The target was the DUF982 domain-containing protein from Chelativorans.

Target sequence (residues cited without a prefix): MKEKRWSEKVSVQGEGDIIFDIVSVRQAAEFLILHWPEAHSGSWKHVHAQTACLDVLEGKRDAEDARRAFLEAAEEAGILSS

Starting antibody Fv (heavy chain H: and light chain L:, each numbered sequentially): VH: QVQLVQSGAEVKKPGSSVKVSCKASGYSISSLLIHWVRQAPGQGLEWMGWISAGPDSTQYNEKFKGRVTITADKSTSTAYMELSSLRSEDTAVYYCARRRAYNGYWGQGTTVTVSS VL: DIQMTQSPSSLSASVGDRVTITCKASQNIYSLLAWYQQKPGKAPKSLISSASTLQSGVPSRFSGSGSGTDFTLTISSLQPEDFATYFCQQVLTYPYTFGQGTKVEIK

All structures and binding effects below are predictions from modeling, not measurements.

## Variant 1

H:G54L was paired with L:L92S. H:G54, in CDR-H2, had grazed A39, while L:L92, in CDR-L3, had packed against L54. Per the model, the pair probably lowered affinity sharply relative to the starting design. No reliable pose emerged. Either crowding near A39 or lost hydrophobic contact at L54 could have been responsible.

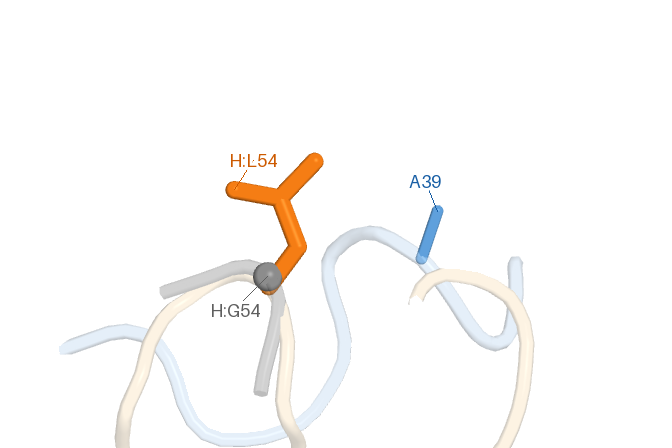
H:G54L near A39, overlaid on the earlier pose, with the old side chain gray, the new one orange and target residues blue. The close-ups each come from a single predicted structure, whose polar contacts are dashed; the text goes by what most predictions agree on, which may be fewer bonds.

## Variant 2

H:S52K and H:R98Y replaced a serine hydrogen-bonded to the S41 backbone and a CDR-H3 arginine salt-bridged to E38. From what the model said, they likely diminished binding greatly. The complex could not be placed with confidence. Lysine is probably too long to mimic serine, and tyrosine lacks arginine's charge, but the effects were not separated.

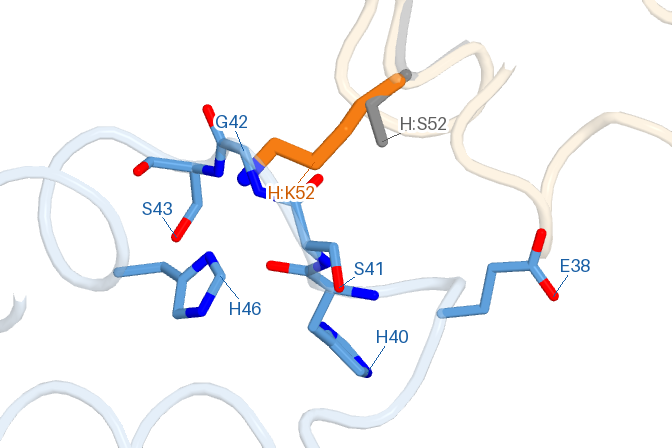
H:S52K with E38 and H40 through S43, overlaid on the earlier pose.

## Variant 3

H:L33N was combined with H:P55I. H:L33, in CDR-H1, had packed against S41 and hydrogen-bonded to E38 through its own backbone; H:P55 had rested on H40, G42 and S43. Predicted binding trailed far behind that of the current lead, still the starting design. No dependable pose was found, perhaps because two supports for the same target loop changed together.

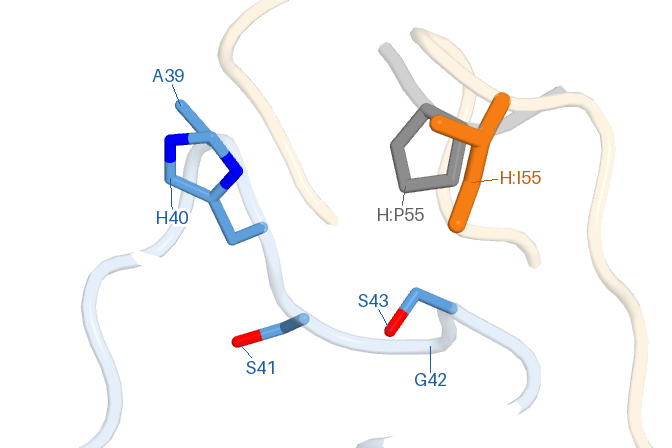
H:P55I beside A39 through S43.

## Variant 4

H:S57A and H:R99N changed a serine hydrogen-bonded to the G42 backbone and an arginine that brushed E38. The modeled interaction was greatly weakened, and the binding geometry became uncertain. Losing the hydroxyl, or a positive charge near the glutamate, may have mattered.

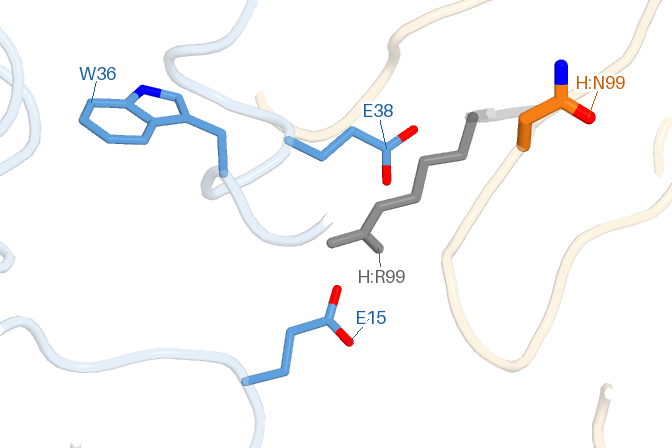
H:R99N with E15, W36 and E38, overlaid on the earlier pose.

## Variant 5

L:S50A and L:L92I altered a CDR-L2 serine at the fringe of L34 and the leucine against L54. Together they strengthened predicted binding, and this variant became the current lead. L:A50 still only skimmed L34, and L:I92 kept the L54 contact. Both may have suited these hydrophobic helical residues better, although the contacts did not explain the gain.

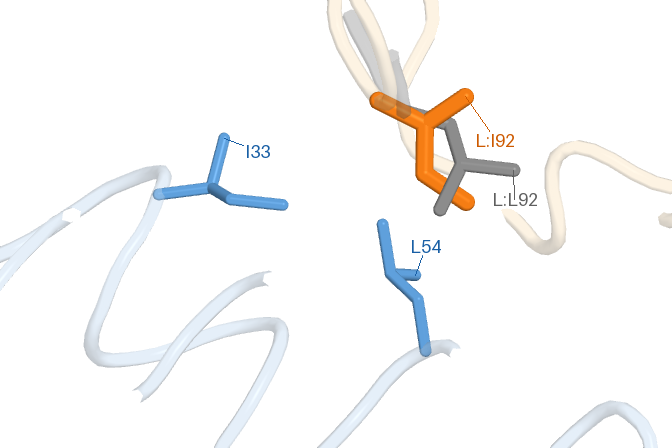
L:L92I with I33 and L54.

## Variant 6

H:S31I accompanied L:I92Y. H:S31 had lightly touched E38 and A39, and L:I92 had packed against L54. Their computed effect was to weaken binding severely. No credible pose remained; either larger side chain might have crowded the interface.

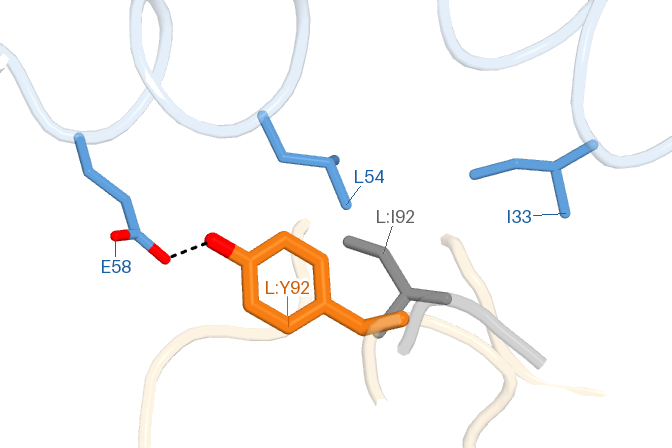
L:I92Y with I33, L54 and E58.

## Variant 7

H:L32Q replaced a CDR-H1 leucine lying against E38. Per the model, this swap probably lowered affinity. Glutamine kept that contact, while L:A50 gained packing on L34 and L:Y30 lost it on R26. Leucine may have better suited the nonpolar stem of the glutamate side chain.

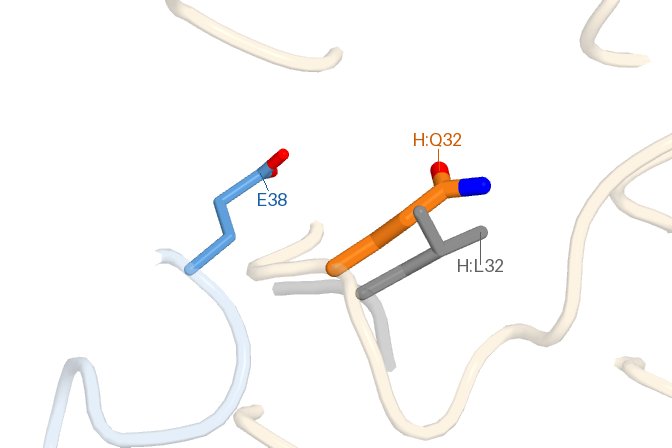
H:L32Q beside E38.

## Variant 8

L:I92E put an acid in place of the isoleucine against L54. The model indicated that it likely diminished binding greatly, and yielded no trustworthy pose. Because the swap stood alone, it implicated this position directly: a charge was probably costly to bury against leucine.

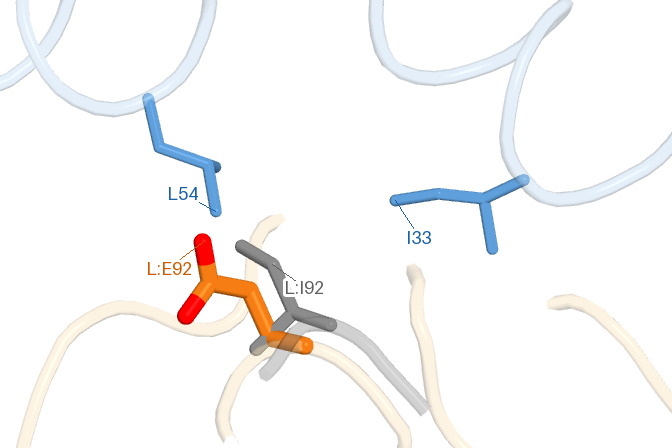
L:I92E with I33 and L54, overlaid on the earlier pose.

## Variant 9

H:S31G was paired with L:V91I. The serine had grazed E38 and A39, and the CDR-L3 valine had just reached I33. Predicted binding surpassed that of the current lead, and both swaps were carried forward. H:G31 remained peripheral, whereas L:I91 packed against I33 and L:A50 settled onto L34. Isoleucine's extra carbon plausibly filled a gap, though a contribution from glycine could not be excluded.

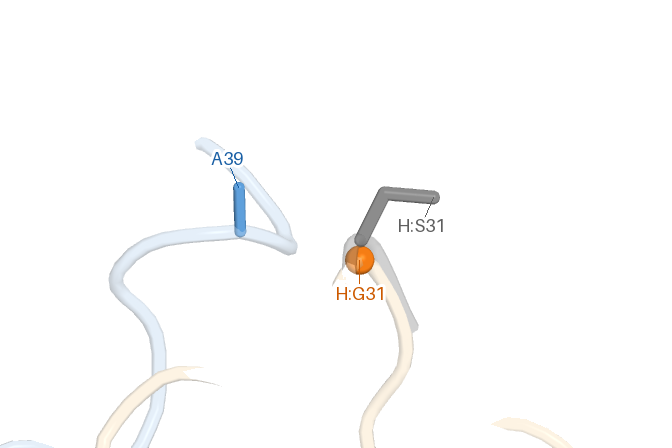
H:S31G near A39.

## Variant 10

H:G31I and H:W50L replaced the glycine bordering E38 and A39 and a CDR-H2 tryptophan covering G42 and V47. The modeled interaction was weakened. H:I31 packed against A39 and L:T93 against L54, but H:L50 made no consistent target contact. Losing the broad indole surface may have outweighed those additions.

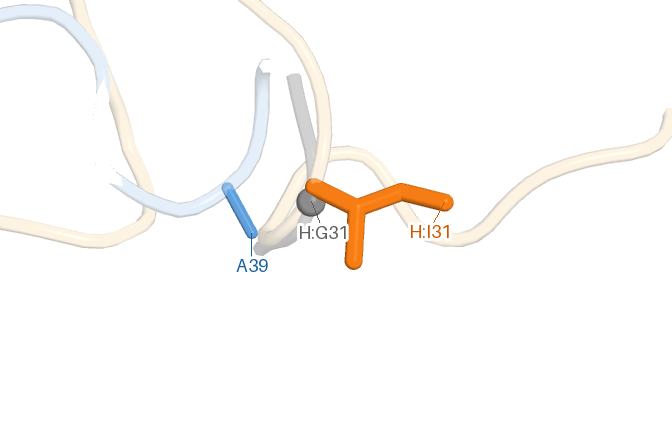
H:G31I beside A39.

## Variant 11

H:L33Y was combined with H:R99K. H:L33 had held E38 through its backbone and packed against S41; H:R99 had no stable target contact in the current lead. The pair weakened predicted binding markedly, leaving the pose unresolved. Tyrosine's bulk near S41 was a plausible cause, but lysine was not tested separately.

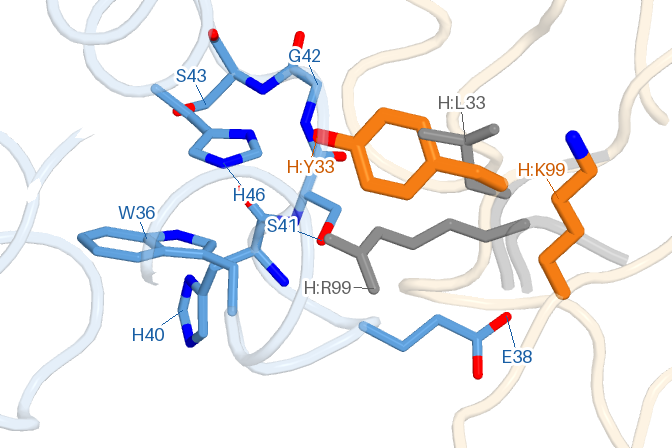
H:L33Y and H:R99K with W36, E38 and H40 through S43, overlaid on the earlier pose.

## Variant 12

H:G31A added a methyl group where glycine had skimmed E38 and A39. Its computed effect was to leave binding about as it was, so glycine was retained. Alanine made the same faint contacts, and H:P55 gained packing on H40. This edge position apparently tolerated either small residue.

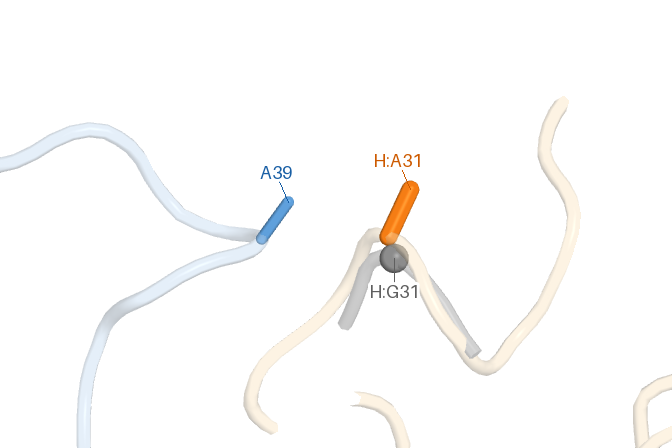
H:G31A near A39.

## Variant 13

H:S57A and L:A50F changed the serine bonded to the G42 backbone and the alanine against L34. Per the model, they probably reduced affinity sharply. L:F50 packed against E30 and L34, and H:Y102 against H35, but H:A57 could not form the hydrogen bond. Packing was also lost between H:W50 and V47, H:P55 and G42, and L:Y30 and R26. The missing hydroxyl may have loosened CDR-H2, or the phenyl ring may have displaced the target.

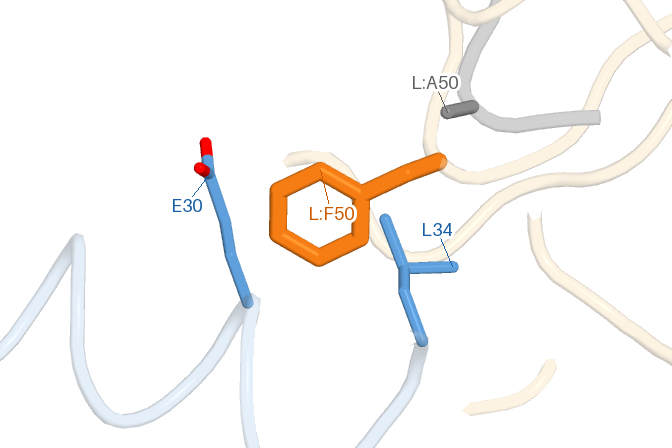
L:A50F with E30 and L34.

## Variant 14

H:P55N replaced the proline resting on G42 and S43. From what the model said, it likely diminished binding greatly. Yet asparagine hydrogen-bonded to the A39 and S41 backbones and packed against H40, G42 and S43. These contacts did not explain the loss; proline's rigidity may have been holding CDR-H2 in shape.

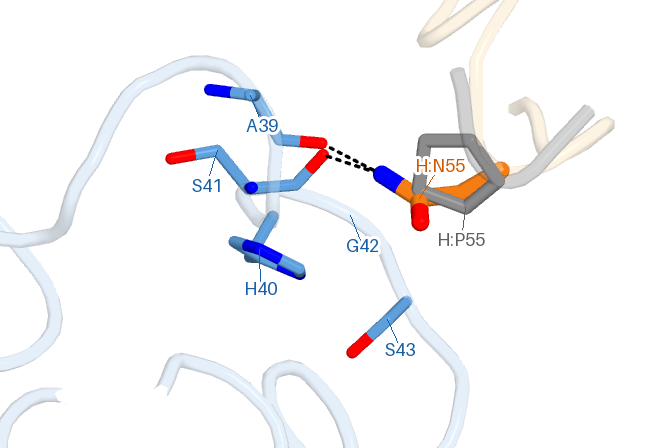
H:P55N beside A39 through S43.

## Variant 15

H:G54L and L:I92W enlarged the glycine near A39 and the isoleucine against L54. Predicted binding fell far short of the current lead's, with no convincing pose. Either residue could have been too bulky, and glycine's backbone freedom may also have been needed.

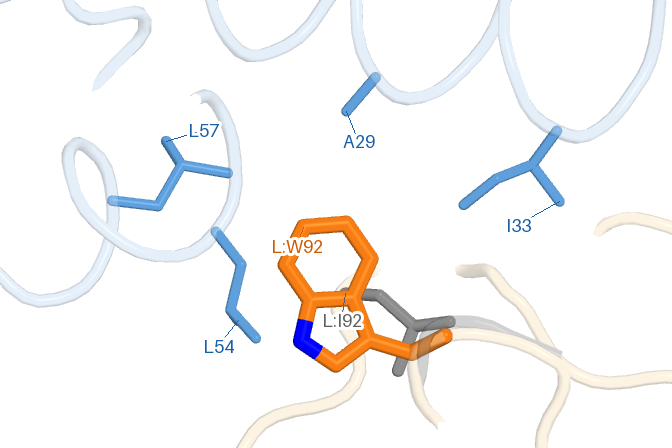
L:I92W with A29, I33, L54 and L57.

## Variant 16

L:Y30V shortened a CDR-L1 residue packed against R26 and L57. The modeled interaction was strengthened, making this variant the current lead. Valine kept both contacts, and hydrogen bonds formed from L:Q27 to E58 and from L:S31 to E30. H:P55 gained packing on H40, while H:R98 lost packing on E38. The smaller side chain probably let CDR-L1 sit closer to the helices.

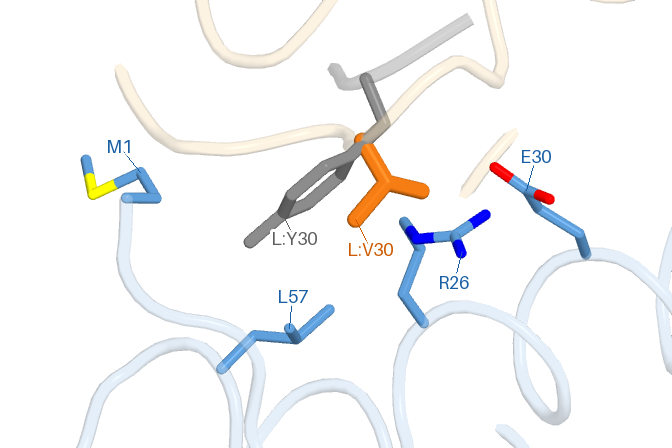
L:Y30V with M1, R26, E30 and L57.

## Variant 17

H:P55H replaced the proline against H40, G42 and S43. It weakened predicted binding. Histidine kept those contacts and H:Y102 gained packing on L34, but the backbone hydrogen bond from H:L33 to E38 disappeared. A larger, less constrained residue may have shifted the target loop.

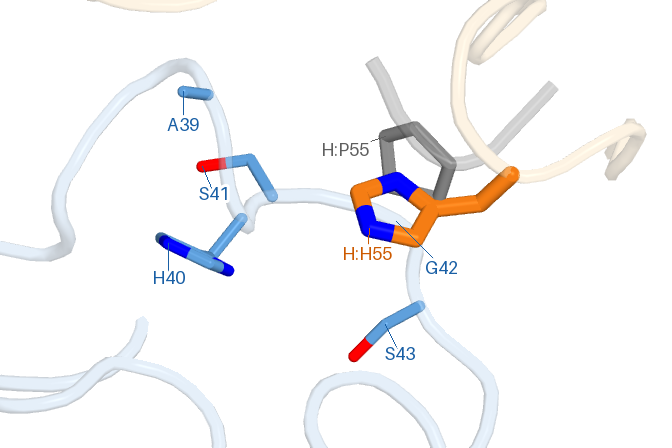
H:P55H beside A39 through S43.

## Variant 18

H:P55N was revisited with L:Y30V in place, replacing the proline against H40, G42 and S43. Its computed effect was to weaken binding. Asparagine now only brushed S41 and S43, without the hydrogen bonds seen in variant 14, again suggesting that proline's fixed shape fitted this loop better.

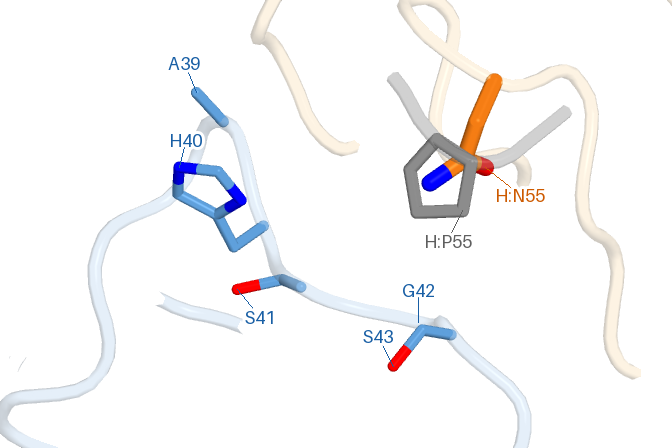
H:P55N with target residues A39 through S43.

## Final design and target preferences

The best design was variant 16, carrying H:S31G, L:Y30V, L:S50A, L:V91I and L:L92I. It had a confidently modeled interface and was predicted to bind far better than the starting design.

Final sequence: VH: QVQLVQSGAEVKKPGSSVKVSCKASGYSISGLLIHWVRQAPGQGLEWMGWISAGPDSTQYNEKFKGRVTITADKSTSTAYMELSSLRSEDTAVYYCARRRAYNGYWGQGTTVTVSS VL: DIQMTQSPSSLSASVGDRVTITCKASQNIVSLLAWYQQKPGKAPKSLISAASTLQSGVPSRFSGSGSGTDFTLTISSLQPEDFATYFCQQIITYPYTFGQGTKVEIK

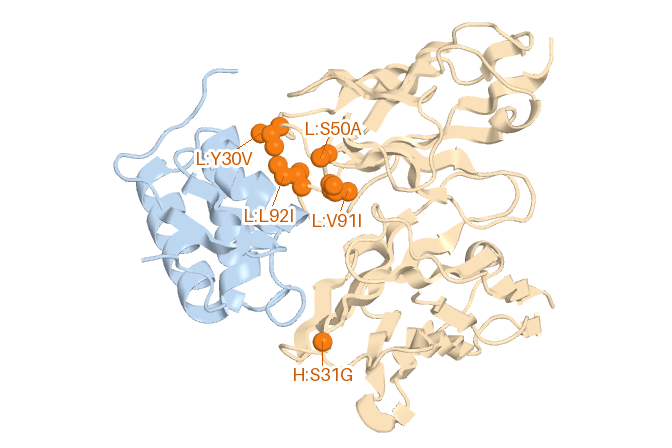
The final complex, with the target pale blue, the binder pale orange and side chains differing from the start as orange spheres.

On the target's helices, the predictions favored compact aliphatic side chains: L:V30 against R26 and L57, L:A50 against L34, L:I91 against I33, L:I92 against L54, and the unchanged L:L32 against A29, E30, I33 and L34. Polar L:Q27 and L:S31 bordered this patch, hydrogen-bonding to E58 and E30.

At the loop from E38 to S43, they favored the original heavy-chain residues: nonpolar H:L32 and H:L33, aromatic H:W50, rigid H:P55, and the hydroxyls of H:S52 and H:S57 for backbone hydrogen bonds. Positive charge complemented the nearby acids, with H:R98 and H:R99 salt-bridged to E38 and H:R100 to E15. At H:31, glycine or alanine served about equally well.

The clearest things to avoid, from single swaps, were glutamate at L:92, glutamine at H:32, and asparagine or histidine in place of H:P55. Aromatics at L:50 or L:92, leucine at H:54, isoleucine at H:31 and loss of the CDR-H2 serines or tryptophan were also disfavored, though only in pairs. Added contacts did not by themselves guarantee better predicted binding.